The target is the GrdX protein from Bacillota.

Target sequence: MIISNNKLVNENLSTHVEVLFSEMTLLETMEKARDLIHKGYILLTHPLSGSIKPNDTPYKSIALEKRLGPVDFQSMEIMEQSIARTRSLLEQRAVPDWPEECLEDFRAIDLDLIRNALRI

Starting binder: QLSSEKLEEILEEAEDFLILFKIRFGGEDEEVLKEVFKIIEEFVRSAIEDGDIDSEELEDAVDGSDDGLDPDVKKFLKRLLRIFIAIIKDLLQ

The predicted pose of the binder on its target:
Amino acid sequence: MIISNNKLVNENLSTHVEVLFSEMTLLETMEKARDLIHKGYILLTHPLSGSIKPNDTPYKSIALEKRLGPVDFQSMEIMEQSIARTRSLLEQRAVPDWPEECLEDFRAIDLDLIRNALRI
Amino acid sequence: QLSSEKLEEILEEAEDFLILFKIRFGGEDEEVLKEVFKIIEEFVRSAIEDGDIDSEELEDAVDGSDDGLDPDVKKFLKRLLRIFIAIIKDLLQ
């Protein structure tokens, strides 16, 4: 499953995997991924590693897999550290008010990165 | 001309960009990666020295690379580098 605020991820990958798409901030996307981890999901992708900085891009996609059992401690630790880092970066510098052509590039990059990480 | 704070921000962005590139393209031929790193390095140097970055020069550098890169990889690389330029230009304001 992918949780994402990127419409290109929803449009291009929803036929391959479950996509939870919403018009939300990057930080809200990360917080929803944390909520899924509390419900027994495990991270398949790192929320920050191998992506554009969260105070440069407004888009985020995170892949998770549901597993039976206790909350995955490693996923929770990674997710909390990523959220804390994201909050710190956004306090230093907000995401710029990008023109539409940049937003198109950010969306396409986010789609490519998540597609490549899942090999889909 | 550039403050030490802005220089540090530019270098941090360049480092993060190289990490992203290595993760996305780490499975590519070593010679291909070296050519791409040269393009990125020249770009960072130009941003530091001149304070201005020409996207036309970036596109020419990618297109002029005789490396056998997959056209889809070149398209993605141009998109990444275009965004990197936009980020650096924003930092220089």
């Amino acid at each position: 499953m992918i949780i994402s605020n990127n419409k290109l991820v929803n449009e291009n990958l929803s036929t391959h995997v479950e996509v939870l798409f919403s018009e939300m901030t990057l930080l809200e996307t990360m917080e929803k991924a944390r909520d899924l981890i509390h419900k027994g999901y495990i991270l398949l992708t790192h929320p920050l590693s191998g992506s554009i900085k969260p105070n440069d891009t407004p888009y985020k996609s995170i892949a998770l897999e549901k597993r039976l059992g206790p909350v995955d401690f490693q996923s929770m630790e990674i997710m909390e550290q990523s959220i804390a880092r994201t909050r710190s970066l956004l306090e230093q510098r907000a995401v710029p008010d990008w023109p539409e052509e940049c937003l198109e590039d950010f969306r396409a990059i986010d789609l490519d990165l998540i597609r490549n990480a899942l090999r889909i | 001309q550039l403050s030490s704070e802005k220089l540090e921000e530019i270098l941090e962005e360049a480092e993060d960009f190289l990490i992203l590139f290595k993760i996305r393209f780490g499975g590519e031929d070593e010679e291909v990666l070296k050519e791409v790193f040269k393009i990125i390095e020249e770009f960072v140097r130009s941003a530091i020295e001149d304070g201005d970055i020409d996207s036309e020069e970036l596109e020419d550098a990618v297109d002029g690379s005789d490396d056998g890169l997959d056209p889809d990889v070149k398209k993605f690389l141009k998109r990444l580098l275009r965004i990197f330029i936009a980020i650096i230009k924003d930092l220089l304001q």

The structures and effects described here are computed predictions, plausible but unverified by measurement.

The first variant makes the swaps E13D, L80F and I83A in the starting binder, our initial baseline. Binder Glu13 pairs with target Lys53, Leu80 touches target Ile109, and Ile83 nestles among the target's Cys102, Asp105, Phe106 and Ile109. The swaps are expected to reduce affinity. Asp13 keeps its salt bridge and Phe80 adds target Leu113, but Ala83 reaches only Phe106, probably leaving a hydrophobic patch underfilled.

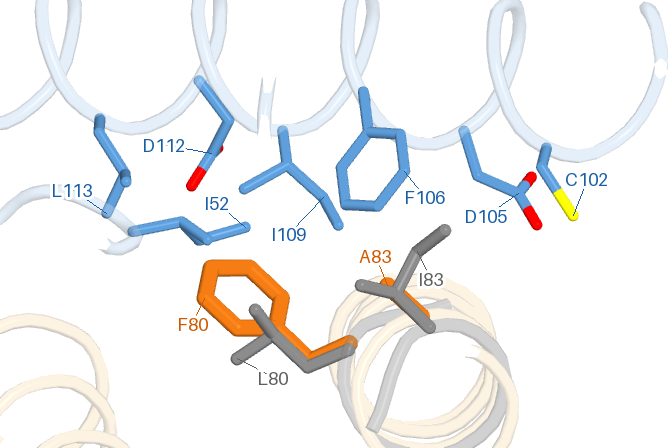
I83A and L80F near target Phe106, Ile109 and Leu113, with old side chains gray, new ones orange and target residues blue. Dashes in these pictures mark polar contacts in a single prediction; the discussion ignores those that don't recur across predictions.

Next come E13D, R24V, A86V and D90R. Binder Glu13, Arg24 and Asp90 form salt bridges with target Lys53, Asp112 and Arg93, respectively, and Ala86 touches target Trp98. A large reduction in affinity is expected. All three bridges disappear, which seems to outweigh Val86's added contact with target Pro99 and Cys102.

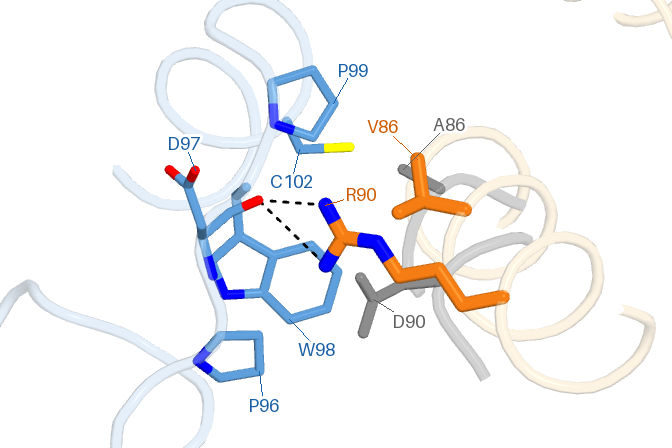
D90R and A86V near target Pro96, Asp97 and Trp98, with the old binder laid onto the new pose.

Consider L20Q, R24M and L91V. Binder Leu20 lies against the target's Gly50–Ile52 loop and Leu113, Arg24 bridges to target Asp112, and Leu91 touches target Arg93. This combination is expected to reduce affinity. Gln20 hydrogen-bonds to the backbone of target Ser51, but Met24 cannot form a salt bridge and Val91 makes no lasting contact. The new bond apparently does not repay these losses.

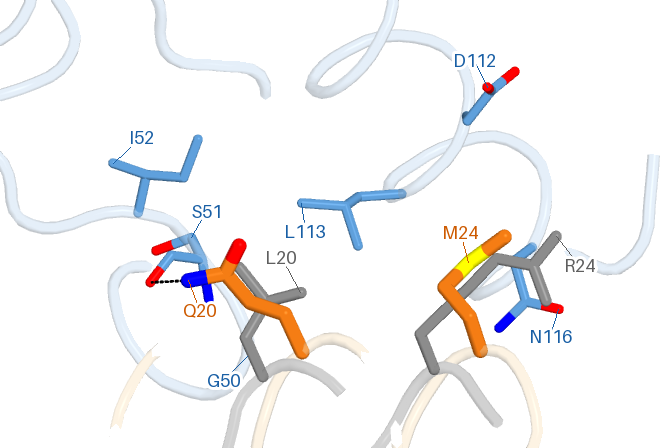
L20Q and R24M beside target Ser51, Ile52 and Asp112.

Another variant combines E13Q, D16L, I83N and L91K. Binder Glu13 and Asp16 both pair with target Lys53, Ile83 covers the patch around target Phe106, and Leu91 meets target Arg93. Expected affinity falls sharply. The model cannot place this binder reliably, so contacts offer no explanation, though burying a polar asparagine at position 83 could be costly.

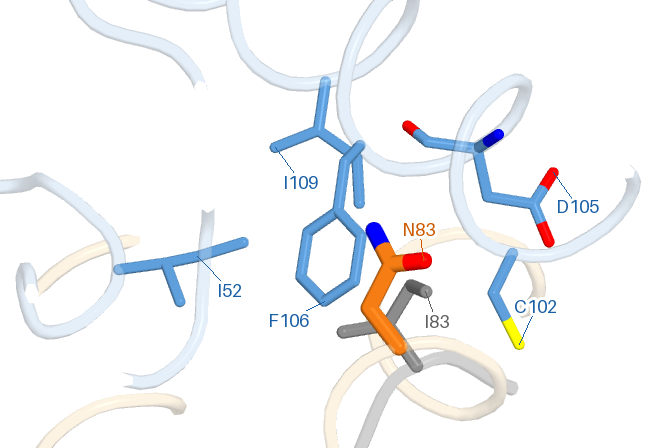
I83N near target Phe106 and Ile109, with the variant laid onto the baseline's pose.

F76K, R79N and L91W all lie in the binder's fourth helix. Phe76 rests on target Ile109, Asp112 and Leu113, Arg79 pairs with target Asp105, and Leu91 touches target Arg93. These swaps are expected to reduce affinity greatly. No dependable binding arrangement emerges; losing the aromatic cover at position 76 is one possible cause.

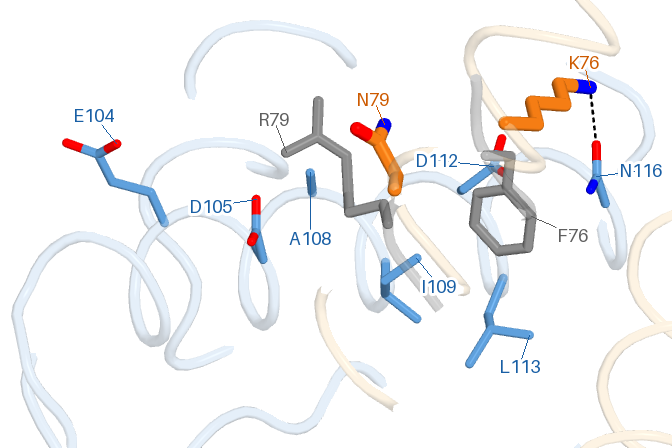
R79N and F76K with target Asp105, Ile109 and Leu113.

Now take E12D, L20V and R79H. Binder Glu12 pairs with target Lys53 and Arg85, Leu20 meets the target's Gly50–Ile52 loop, and Arg79 bridges to target Asp105. Affinity is expected to stay about the same, and the baseline is kept. Asp12 retains Lys53, Val20 still touches the loop, and His79 hydrogen-bonds to Asp105, so each plausibly preserves enough of the old role.

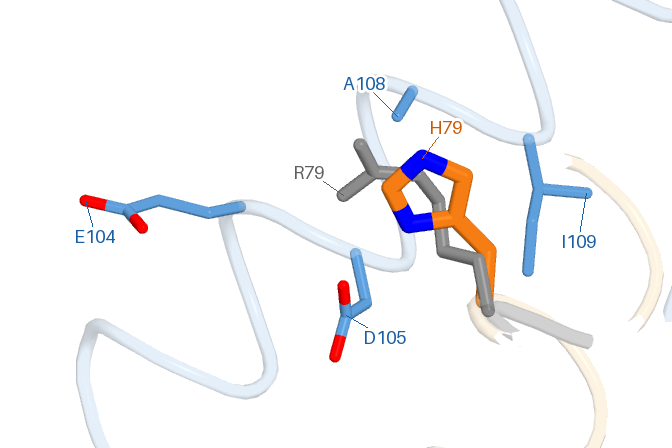
R79H beside target Asp105, Ala108 and Ile109.

The swaps R24P, F76I, R79K and I83M change binder residues that line the target helix from Cys102 to Asn116. Much lower affinity is predicted. Pro24 loses steady contact and Ile76 only grazes the target, although Lys79 picks up target Asp112 and Met83 stays against target Phe106. Proline, which lacks a backbone amide hydrogen, may also distort the binder's first helix.

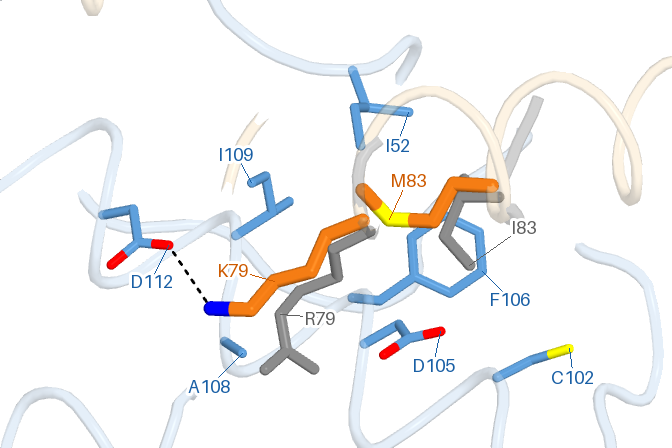
I83M and R79K near target Asp105, Phe106 and Asp112.

In the variant with I23Y, R24T, L80V and I87W, the original binder residues contact target Gly50, Asp112, Ile109 and Trp98, respectively. The set is expected to reduce affinity substantially. Tyr23 adds target Ser49 and Leu113, but Thr24 loses the Asp112 bridge, Val80 hardly reaches Ile109, and binder Glu12 loses its salt bridges. Together these losses probably overwhelm the gain.

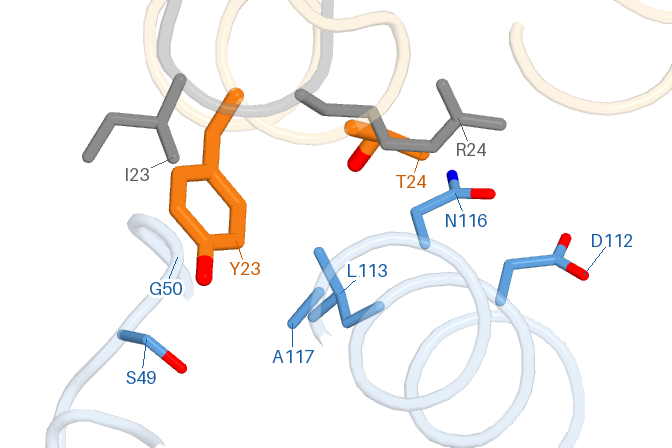
R24T and I23Y near target Ser49, Gly50, Asp112 and Asn116.

Next are I23N, R24Y, R82N and I83F. Binder Ile23 touches target Gly50, Arg24 and Arg82 pair with target Asp112 and Asp105, and Ile83 sits against target Phe106. Here a steep drop in affinity is expected. Both bridges vanish, Asn23 scarcely meets the loop, and Phe83 extends to target Ile52 and Asp56. Lost charge pairing and an oversized ring could both contribute.

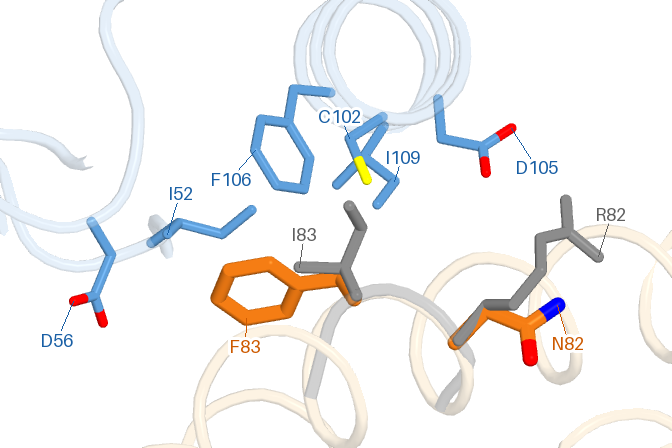
I83F and R82N near target Ile52, Asp105 and Phe106.

L20V, F37D and D90H span three binder helices. Leu20 touches the target's Gly50–Ile52 loop, Phe37 has no stable target partner, and Asp90 pairs with target Arg93. No appreciable change in affinity is expected, so the baseline stands. Val20 holds target Ser51 and Leu113, and His90 touches target Pro96. Binder Glu9 now pairs with Arg93, perhaps compensating for the lost bridge.

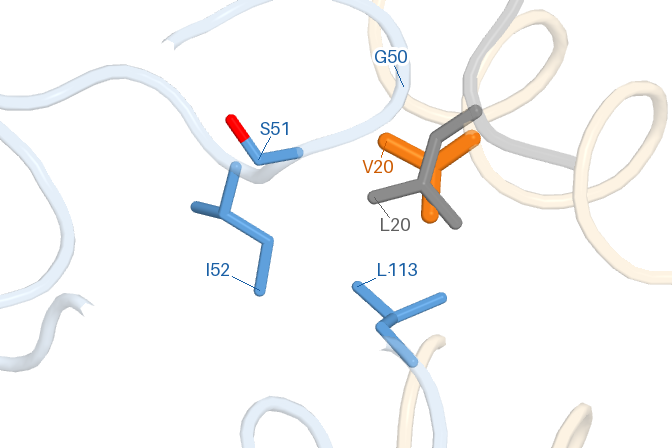
L20V beside target Ser51, Ile52 and Leu113.

R79S, R82K and I83L alter two binder arginines that share target Asp105 and the isoleucine against target Phe106. The variant is expected to leave affinity essentially unchanged and is not carried forward. Ser79 makes little contact, but Lys82 bridges to target Glu101 and Asp105, and Leu83 covers target Cys102, Asp105 and Phe106. One positive partner for Asp105 may suffice.

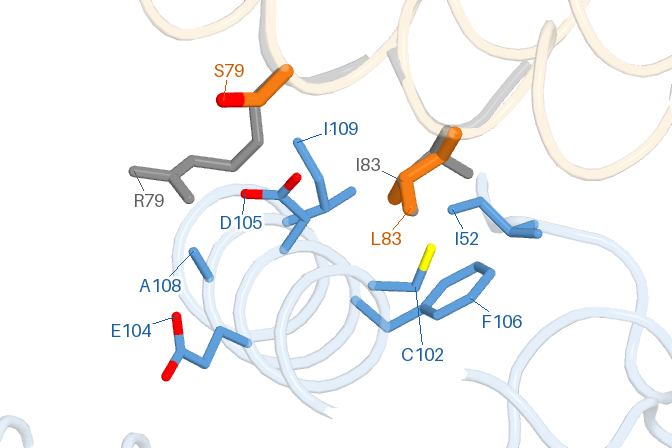
I83L and R79S near target Cys102, Asp105 and Phe106.

Consider E13H, R24E, R79N and I87L. Binder Glu13, Arg24 and Arg79 pair with target Lys53, Asp112 and Asp105, while Ile87 touches target Asp56 and Trp98. Predicted affinity is greatly reduced. Leu87 keeps its partners, but all three bridges are gone. Glu24 also brings negative charge to a position that faced Asp112, a likely further penalty.

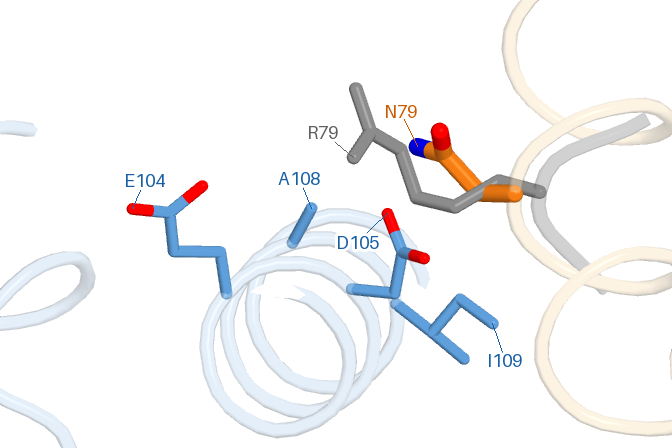
R79N beside target Asp105 and Ile109.

Another variant carries D16N, L20V, I23F and I48V. Binder Asp16 pairs with target Lys53, Leu20 and Ile23 meet the target loop around Gly50, and Ile48 has no steady target contact. These swaps are expected to enhance affinity, and all four enter the new baseline. Asn16 hydrogen-bonds to the backbone of target Ser51 and Lys53, Val20 touches target Ser51, Ile52 and Leu113, and Phe23 covers target Ser49 and Gly50. An amide can both donate and accept hydrogen bonds, and a flat ring can lie close against glycine. Both probably suit this loop, though no swap is tested alone.

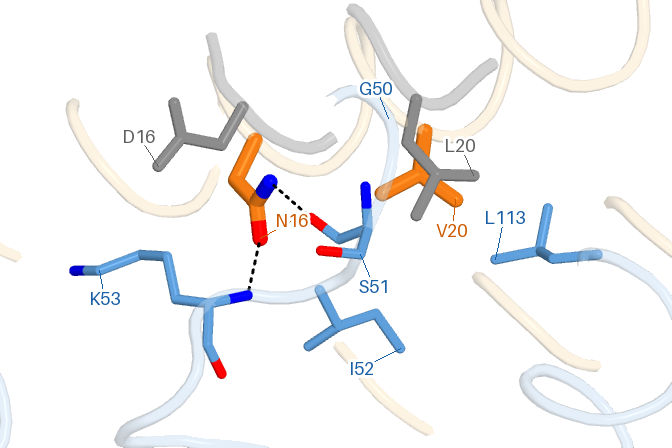
L20V and D16N beside target Ser51, Ile52 and Lys53.

On this baseline come V20I, F23Y, L80Y and I87T. Binder Val20 and Phe23 cover the target's Ser49–Ile52 stretch, Leu80 grazes target Ile52 and Ile109, and Ile87 meets target Asp56 and Trp98. A reduction in affinity is expected. Positions 20 and 23 keep their partners, and Tyr80 hydrogen-bonds to target Asp112. The likelier costs are that Thr87 leaves Trp98 and binder Asn16 loses its bond to the target's Lys53 backbone.

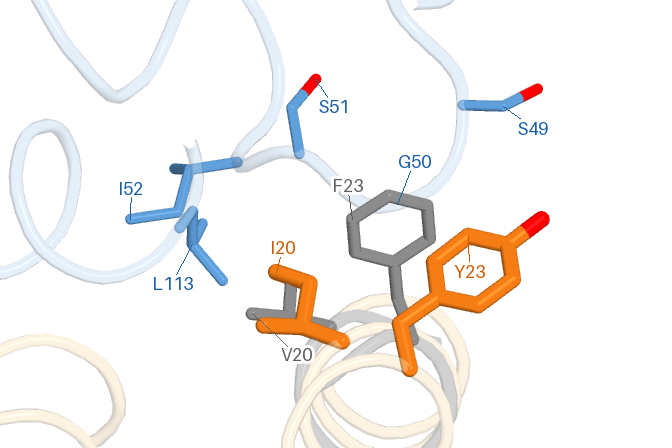
V20I and F23Y near target Ser49, Gly50 and Ile52.

Now take N16G, R24N and D90Y. Binder Asn16 bonds to the target loop's backbone, while Arg24 and Asp90 pair with target Asp112 and Arg93. Together the swaps are expected to reduce affinity. Gly16 loses contact, Asn24 touches only target Leu113, and Tyr90 keeps target Pro96 and Trp98 without the bridge. The missing polar interactions are a plausible cause.

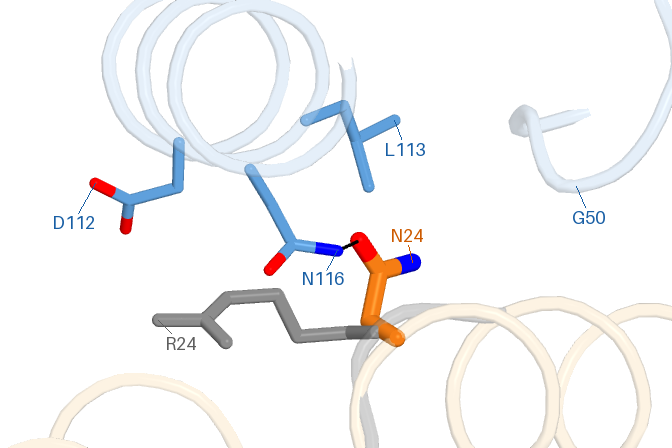
R24N near target Asp112, Leu113 and Asn116.

F23M, R24L and D90M replace the binder's ring over target Ser49 and Gly50 and its charged partners for target Asp112 and Arg93. Affinity is expected to decline. Leu24 and Met90 still touch those charged residues but cannot form salt bridges, Met23 leaves the loop, and binder Asn16 loses much of its hold there. Nonpolar contact alone seems a poor substitute.

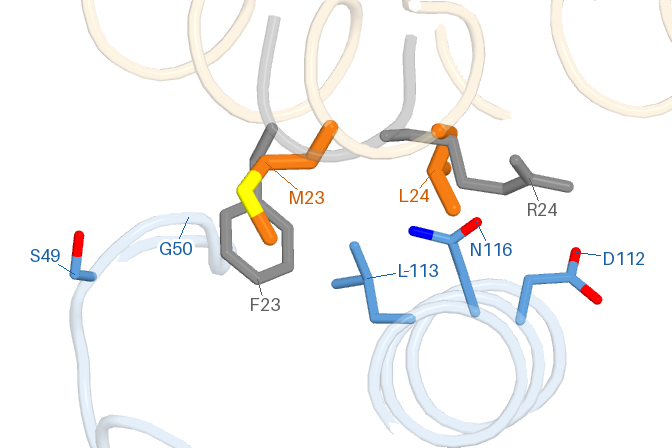
R24L and F23M near target Ser49, Gly50 and Asp112.

Next come E13R, I83L and I85A. Binder Glu13 pairs with target Lys53 but lies near the like-charged target Asp56. Ile83 touches target Ile52, Asp105, Phe106 and Ile109, and Ile85 has no regular target partner. Enhanced affinity is expected, and this variant becomes the baseline. Arg13 bridges to Asp56 and rests against Lys53, despite the nearby positive charges of that lysine and target Arg93. Leu83 contacts target Cys102, Asp105 and Phe106, while Ala85 stays off the interface. Since I83L also appeared in a neutral variant, the charge reversal is a tempting explanation, but its effect is not isolated.

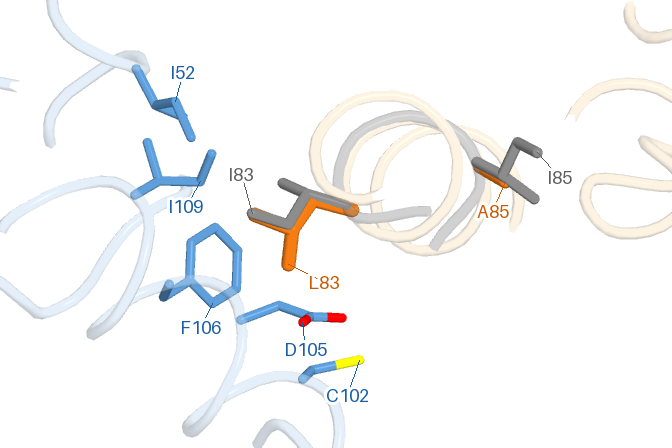
I83L and I85A with target Cys102, Asp105 and Phe106.

E57K, L69E and D72E fall in the binder's third helix, a loop and the fourth helix, at positions without steady target contact. Expected affinity is about the same, and the baseline is retained. The new side chains do not engage the target either, which probably explains the result.

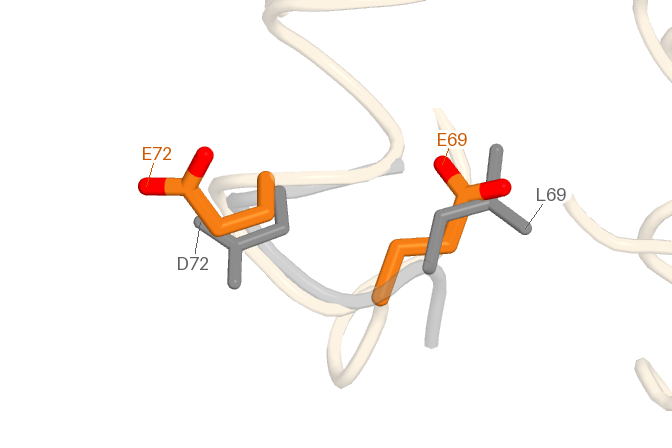
D72E and L69E, with no target residue close enough to be drawn.

Consider R24Q, A86P and L91S. Binder Arg24 engages target Asp112, Leu113 and Asn116, Ala86 touches target Trp98, and Leu91 meets target Arg93. The swaps are expected to reduce affinity severely. The model finds no reliable placement, so any reason is conjecture: glutamine removes a charge, and proline may disrupt the fourth helix.

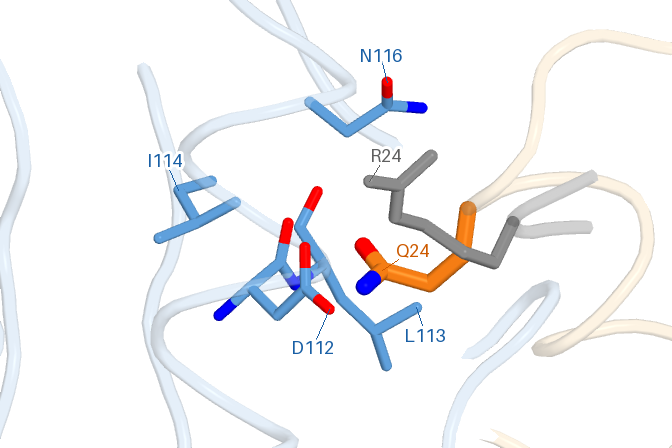
R24Q near target Asp112, Leu113 and Asn116, with the variant laid onto the baseline's pose.

The design with the best predicted affinity carries E13R, D16N, L20V, I23F, I48V, I83L and I85A.

Its sequence is: QLSSEKLEEILERAENFLIVFKFRFGGEDEEVLKEVFKIIEEFVRSAVEDGDIDSEELEDAVDGSDDGLDPDVKKFLKRLLRLFAAIIKDLLQ

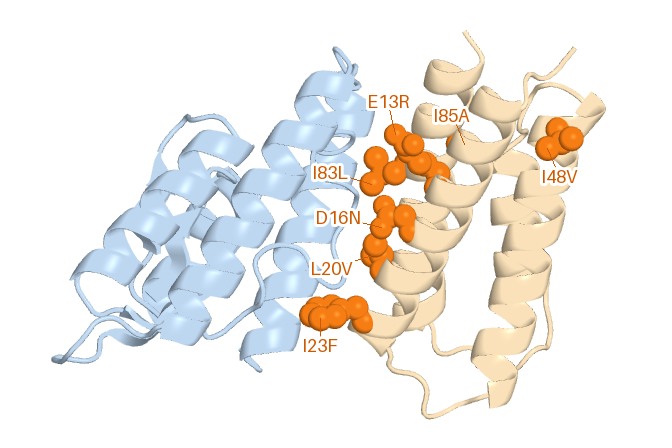
The whole final complex, with the target pale blue, the binder pale orange and side chains that differ from the start as orange spheres.

The predictions favor a binder that holds GrdX with its first and fourth helices, although every preference is inferred from swaps made in groups. Against the target's Ser49–Asp56 loop, they favor arginine at binder position 13, a backbone-bonding amide at 16, a compact hydrophobic residue at 20 and phenylalanine at 23. Binder Arg24, paired with target Asp112, gives the most consistent signal: every variant replacing it has lower predicted affinity.

On the fourth helix, the favored binder keeps Phe76 and Leu80 against target Ile109, leucine or isoleucine at 83 against target Phe106, and Ile87 against target Trp98. It offers target Asp105 a positive side chain, as at position 82, and meets target Arg93 with Asp90 and Leu91, though positions 79 and 90 tolerate some change. The predictions disfavor removing several salt bridges together, putting tiny, polar or bulky aromatic residues at 83, and introducing proline into either contact helix.